The target is a PAS domain-containing protein from the Patescibacteria group, possibly a single domain of it.

Target sequence: MAEDTHHEHLIKELTQLLEPVLTGSPQAVYLYLDDTHKACNQKFADLIGYTSPEEWVANENPIDDVDEEDQERTVKAYMNASTNLKASEEKINLVKKDGEKISVEVIFVPLSYRNEIFVLHFIERR

Starting minibinder: DEEEEEEERKEELLERLLKELKAALEEPGASPRRLIAYAIAGAIVAKELDSEDAEEEMEEVLEEFKDFLGSFSYFLDFVEKFLQ

Predicted structure:
């Protein structure tokens, strides 16, 4: 629980630091530490059919937003970024809340903040 | 030593990000989206290292990208605020 409170502070701080990127980017962007410590911009929430970033953040199973056929590849790209510090790009399908599948390209890029590895994602609809 | 391992991890990450950015400068038609993502990550990591050499090297690379990235004004706003 102390680690969870620490991560909650970190995601809040890093989100504030990245505010110009989150609000100014023409692309959907999300920042991920773990399933319960993440953030995104409104463009990402809109892309996958959520009303707000807060609604998406409240979903503690974000892998469910990825098409089942692409989930393993998505997890592998995340693990490669978070563990091996290697950026990559993947073409995957996302599933909106209404069930519509959308084709996207996702950039996975690791970054270090306060000795934790976050993965920053930039998403573009194809 | 945990502190030493964490510092080495940050140095490795910065080295990888800088390598990708520098390679993109040599490749005409590189995607601005990828360059912006890597530059944002690199700036954060360079600041975390709290090393004059790391920050200076990152700044030098970003200066080379300014003409390349000028149409992405949100990136310039981030860089200006962050490197203050």
């Amino acid at each position: 629980m102390a680690e969870d409170t620490h991560h909650e502070h970190l995601i809040k701080e890093l989100t504030q630091l990245l505010e110009p990127v989150l609000t100014g980017s023409p692309q959907a962007v999300y920042l991920y530490l773990d399933d319960t410590h993440k953030a995104c911009n409104q463009k990402f929430a809109d892309l996958i059919g959520y009303t707000s970033p807060e609604e998406w953040v409240a979903n503690e199973n974000p892998i469910d937003d990825v098409d089942e056929e692409d989930q393993e590849r998505t997890v592998k790209a995340y693990m490669n970024a978070s563990t091996n510090l290697k950026a990559s790009e993947e073409k995957i399908n996302l599933v909106k809340k209404d069930g519509e599948k959308i084709s996207v390209e996702v950039i996975f890029v690791p970054l270090s903040y306060r000795n934790e590895i976050f993965v920053l994602h930039f998403i573009e609809r194809r | 030593d945990e502190e030493e391992e964490e510092e080495e991890r940050k140095e490795e990450l910065l080295e990888r990000l800088l390598k990708e950015l520098k390679a993109a400068l040599e490749e005409p038609g590189a995607s601005p989206r990828r360059l912006i993502a890597y530059a944002i990550a690199g700036a954060i990591v360079a600041k975390e290292l709290d090393s004059e050499d790391a920050e200076e090297e990152m700044e030098e690379v970003l200066e080379e990208f300014k003409d390349f990235l000028g149409s992405f004004s949100y990136f310039l706003d981030f860089v200006e605020k962050f490197l203050q």

All structures and binding effects here are predicted by computer, and none is a laboratory measurement.

## Trial 1: Y74A

What happens when Y74A removes an aromatic ring from the binder's helix 5?

Result: Computed binding is about the same, so the starting design remains the parent. The tyrosine lies across target V21, G24, S25 and P26, while alanine reaches only G24. The ring's broad contact appears dispensable.

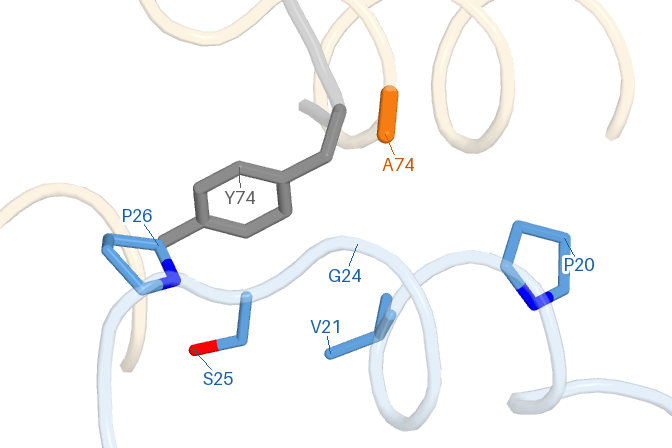
Y74A near target V21, G24, S25 and P26, with the old side chain gray, the new one orange and target residues blue. Each close-up shows one of several predicted models, with close polar atoms joined by dashes; the text goes by what most predictions agree on, which may be fewer bonds.

## Trial 2: E48Y

How does the binder's helix 2 respond to E48Y, an acid-to-aromatic substitution?

Result: A large predicted loss, and the parent stays. E48 rests against target Y113 and hydrogen-bonds to the backbone of R114. The variant has no reliable placement, but tyrosine is probably a bulky, poor replacement for a carboxylate accepting backbone hydrogen bonds.

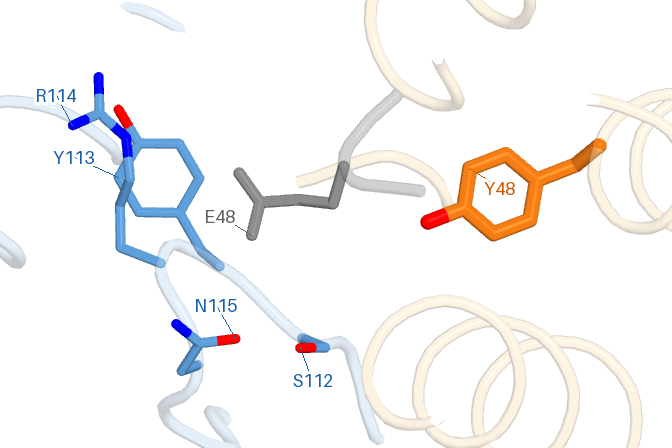
E48Y overlaid on the parent's pose, near target S112 through N115.

## Trial 3: L13Q, R33Y, E48R

What follows from combining L13Q in helix 1 with R33Y and E48R in helix 2?

Result: Computed binding goes down sharply, so none is kept. In the parent, L13 nestles among target L85, P110, L111 and S112, while R33 forms salt bridges with target E105 and E124. Making L13 polar or reversing the charge at 48 could each be costly, but the pose is uncertain and their effects cannot be separated.

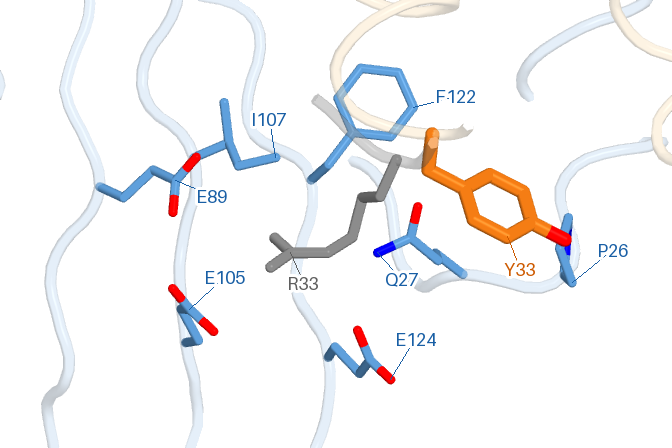
R33Y overlaid on the parent's pose, near target Q27, E105, I107 and E124.

## Trial 4: L17F, A37S, F78K

How does the binder fare with L17F, A37S and F78K, spread over three helices?

Result: The predicted loss is large, with no dependable pose, and the parent stands. Binder L17 only grazes target V109 and P110, A37 meets F122, and F78 covers L18 and V21. Adding bulk, a hydroxyl or a charge could each disturb this nonpolar packing.

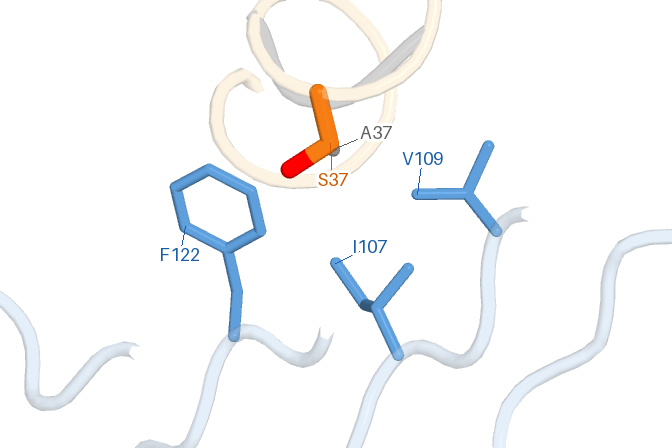
A37S overlaid on the parent's pose, near target I107, V109 and F122.

## Trial 5: R33A

What does R33A, trimming a long, positive side chain in helix 2, do alone?

Result: Computed binding goes up, and this becomes the parent. Alanine gives up the salt bridges to target E105 and E124 and the contact with I107, yet still touches Q27 and sits against E124. Binder D77 and K81 now reach target P20. Perhaps the smaller residue lets the binder settle more comfortably.

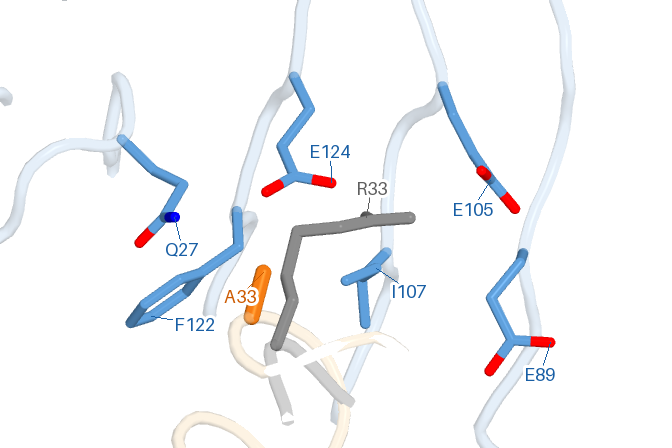
R33A near target Q27, E105, I107 and E124.

## Trial 6: E48A

What if E48A shortens the binder's glutamate to alanine?

Result: A steep predicted loss leaves the parent in place. In that parent, E48 hydrogen-bonds to target S112 and the backbone of Y113, R114 and N115. Alanine cannot do this, and no convincing pose emerges. Since a small replacement fares as badly as tyrosine, the carboxylate itself seems to matter.

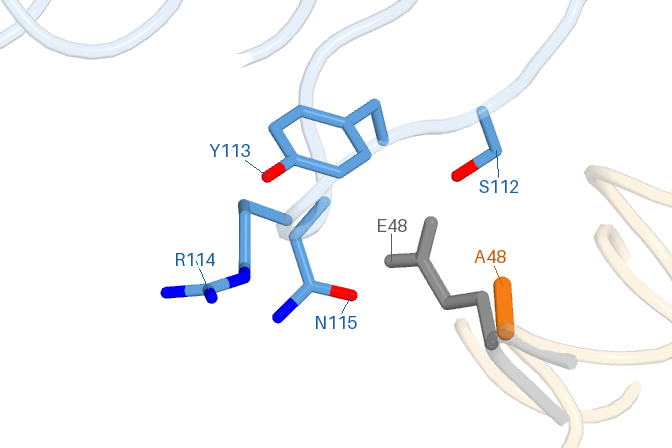
E48A overlaid on the parent's pose, near target S112 through N115.

## Trial 7: R16N

How does R16N, a shorter, neutral side chain in helix 1, affect the binder?

Result: This is a predicted gain and is carried forward. Arginine hydrogen-bonds to the backbone of target N84 and L85, and asparagine keeps the L85 bond. Removing a positive charge near target K86 may relieve repulsion.

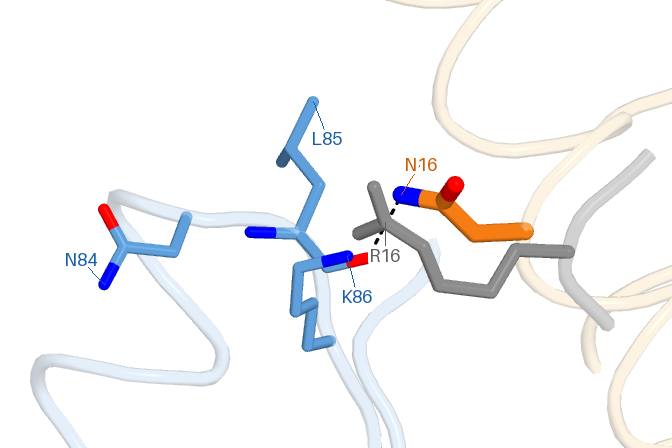
R16N near target N84, L85 and K86.

## Trial 8: R9K, A41I, Y74N

What comes of making R9K, A41I and Y74N together?

Result: Computed binding goes far down, and the set is dropped. In the parent, R9 touches target L85 and hydrogen-bonds to the N115 backbone, A41 skims target V109 through L111, and Y74 covers G24 through P26. With no trustworthy pose the cause is open, though crowding by isoleucine at 41 is plausible.

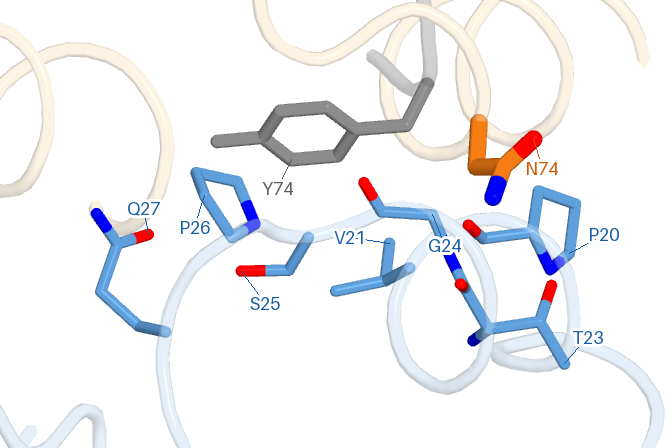
Y74N overlaid on the parent's pose, near target G24, S25 and P26.

## Trial 9: Y38K

What is the effect of Y38K, which puts a positive charge in helix 2?

Result: The predicted loss is large, and the parent is unchanged. Tyrosine lies against target A87 and V109, whereas lysine keeps only V109. Binder D77 and K81 also lose target P20. A charge probably suits this nonpolar patch poorly, even though binder R34 gains a salt bridge to target E105.

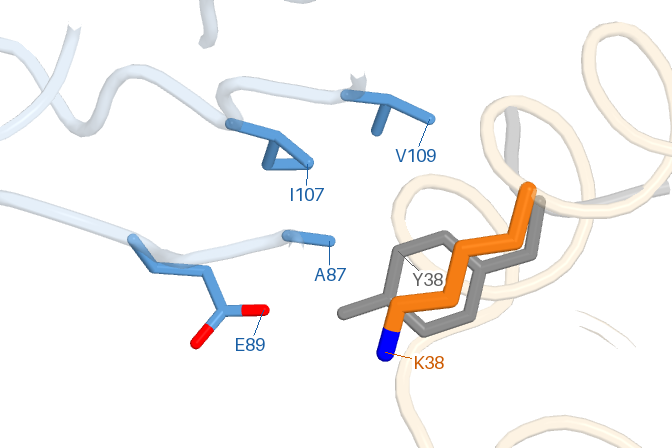
Y38K near target A87, E89, I107 and V109.

## Trial 10: E6N

How does E6N, swapping an acid for an amide early in helix 1, play out?

Result: Computed binding hardly moves, so E6 stays. Asparagine still touches target N115 but lacks glutamate's hydrogen bond to it. That bond seems to contribute little, perhaps because binder R9 and K10 also engage N115.

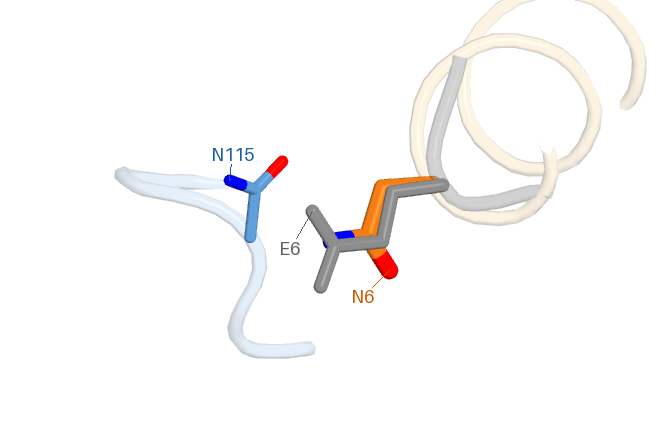
E6N beside target N115.

## Trial 11: R34K, Y38L, F82L

What do R34K and Y38L in helix 2 do alongside F82L in helix 5?

Result: Together they give a predicted gain and form the new parent. K34 preserves the salt bridge to target E89 and adds contact with I107. L38 keeps target V109 but releases A87, and L82 still meets target L17. Binder I40 and A41 now press against target L120 and L111, respectively. Helix 2 may sit more snugly, though no single substitution can be credited.

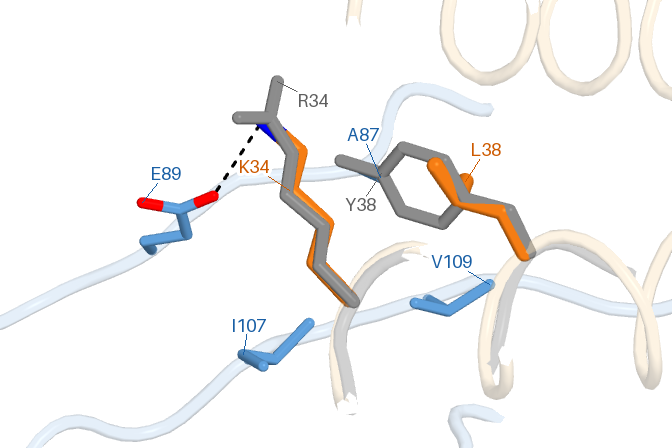
R34K and Y38L near target A87, E89, I107 and V109.

## Trial 12: L38Q

What happens when L38Q places a neutral, polar side chain at binder position 38?

Result: Computed binding goes down steeply, and leucine stays. Glutamine touches target A87 as well as V109, while binder A33 loses target Q27 and E124. Taken with Y38K, this suggests that hydrophobic character matters more here than extra reach.

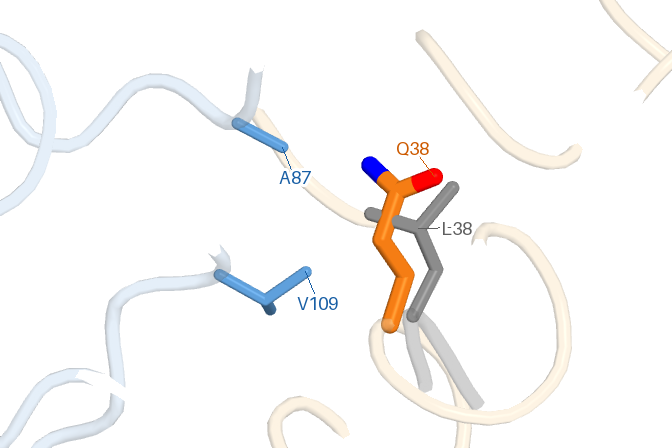
L38Q near target A87 and V109.

## Trial 13: E6Y, E12D, V45I

How do E6Y and E12D in helix 1 combine with V45I in helix 2?

Result: A large predicted loss means none is retained. Y6 touches target N115 without a hydrogen bond, the shorter D12 loses target L85, and I45 keeps target S112 but loses L111. Binder R9 also lets go of target L85, N115 and I117. Helix 1 appears to loosen, though which substitution is responsible is unclear.

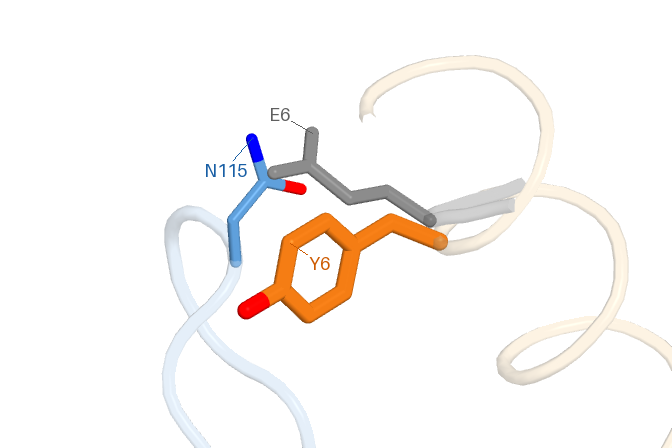
E6Y beside target N115.

## Trial 14: E12K, L21I, E48D

What about E12K and L21I in helix 1, together with E48D in helix 2?

Result: Computed binding goes up, and all three are carried forward. K12 touches target L85 as glutamate does, and neither residue at 21 makes steady target contact. D48 retains the hydrogen bonds to target S112 and the R114 backbone, showing that a shorter acid can serve. Binder I44 gains target L18, but these modest changes do not clearly explain the gain.

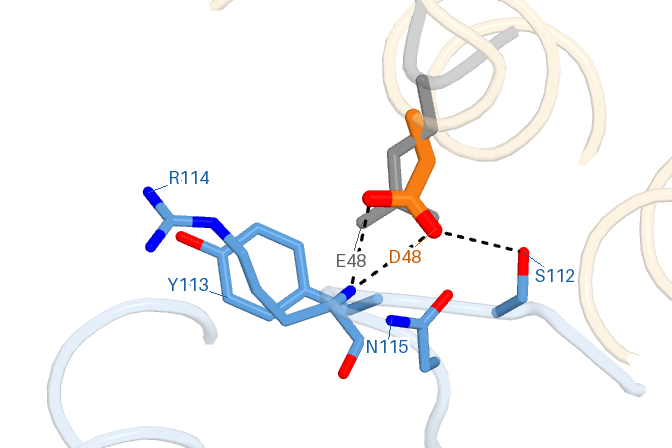
E48D near target S112 through N115.

## Trial 15: K10N, L13I, A41I

How does the binder respond to K10N, L13I and A41I?

Result: The predicted loss is large, and the parent is kept. N10 hydrogen-bonds to the target's S112 backbone in place of lysine's bond to N115, and I13 loses S112. I41 meets target V109, L120 and F122 instead of L111. The whole binder shifts, possibly pushed by the added bulk at 41, although A41I is never tested alone.

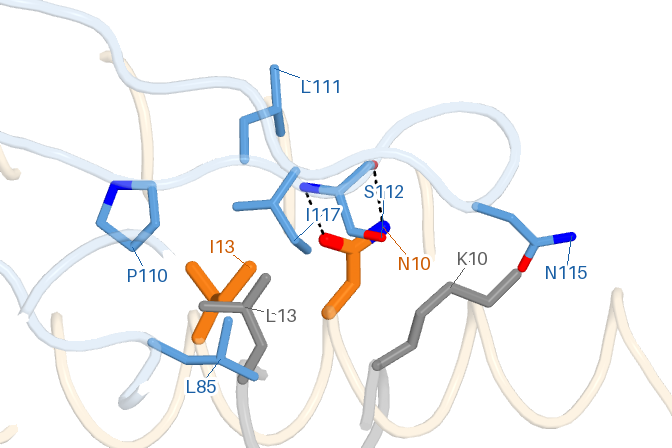
L13I and K10N near target L85, P110, L111, S112 and N115.

## Trial 16: E6T, R9V, K34D

What results from E6T and R9V in helix 1 plus K34D in helix 2?

Result: Computed binding goes down heavily, with no credible pose, so the parent stays. E6 and R9 both hydrogen-bond to target N115, and valine's side chain cannot do so. K34D also replaces the salt-bridge partner of target E89 with a like charge. Either could contribute.

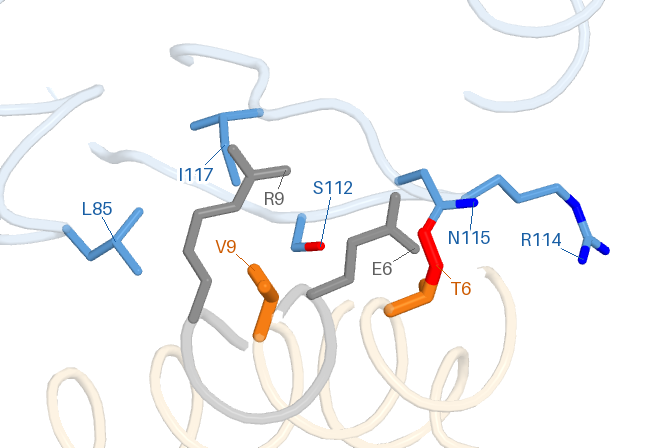
R9V and E6T overlaid on the parent's pose, near target L85, N115 and I117.

## What the predictions favor

The best design comes from trial 14 and carries E12K, R16N, L21I, R33A, R34K, Y38L, E48D and F82L. Its predicted binding is far better than the starting design's, and its interface is modelled with confidence.

Final sequence: DEEEEEEERKEKLLENLLKEIKAALEEPGASPAKLIALAIAGAIVAKDLDSEDAEEEMEEVLEEFKDFLGSFSYFLDFVEKLLQ

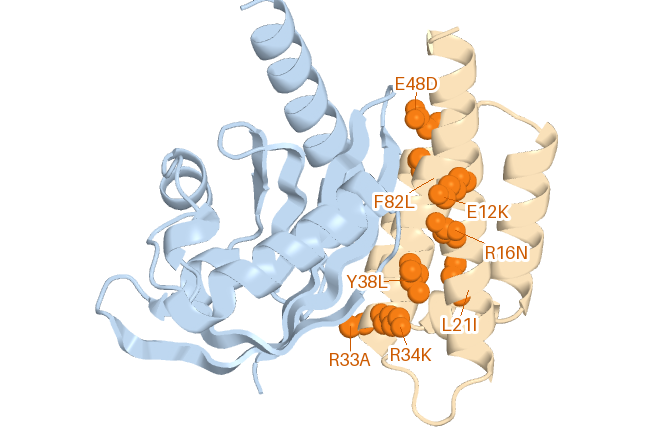
The final complex, with the target pale blue, the binder pale orange and side chains that differ from the start as orange spheres.

Single substitutions give the clearest guidance. The predictions favor an acid at binder position 48, bonding to target S112 and the following loop, and a hydrophobic residue at 38 against target V109. They prefer alanine at 33 and asparagine at 16 to arginine. The ring at 74 and the hydrogen bond at 6 appear optional.

The remaining evidence comes from contacts and combined substitutions, so it is less certain. Binder L13, I40, I44, V45, F78 and L82 supply nonpolar packing on the target's P110 and L111 strand, on L120, and on its L17 to V21 helical face. Alanines at binder 37 and 41 fit close to the target's sheet, R9 and K10 hold target N115, and a positive residue at 34 pairs with target E89.

The models argue against removing the acid at 48 or putting lysine or glutamine at 38. More tentatively, they discourage bulk at 41, polar residues at 13 or 78, and a negative charge at 34.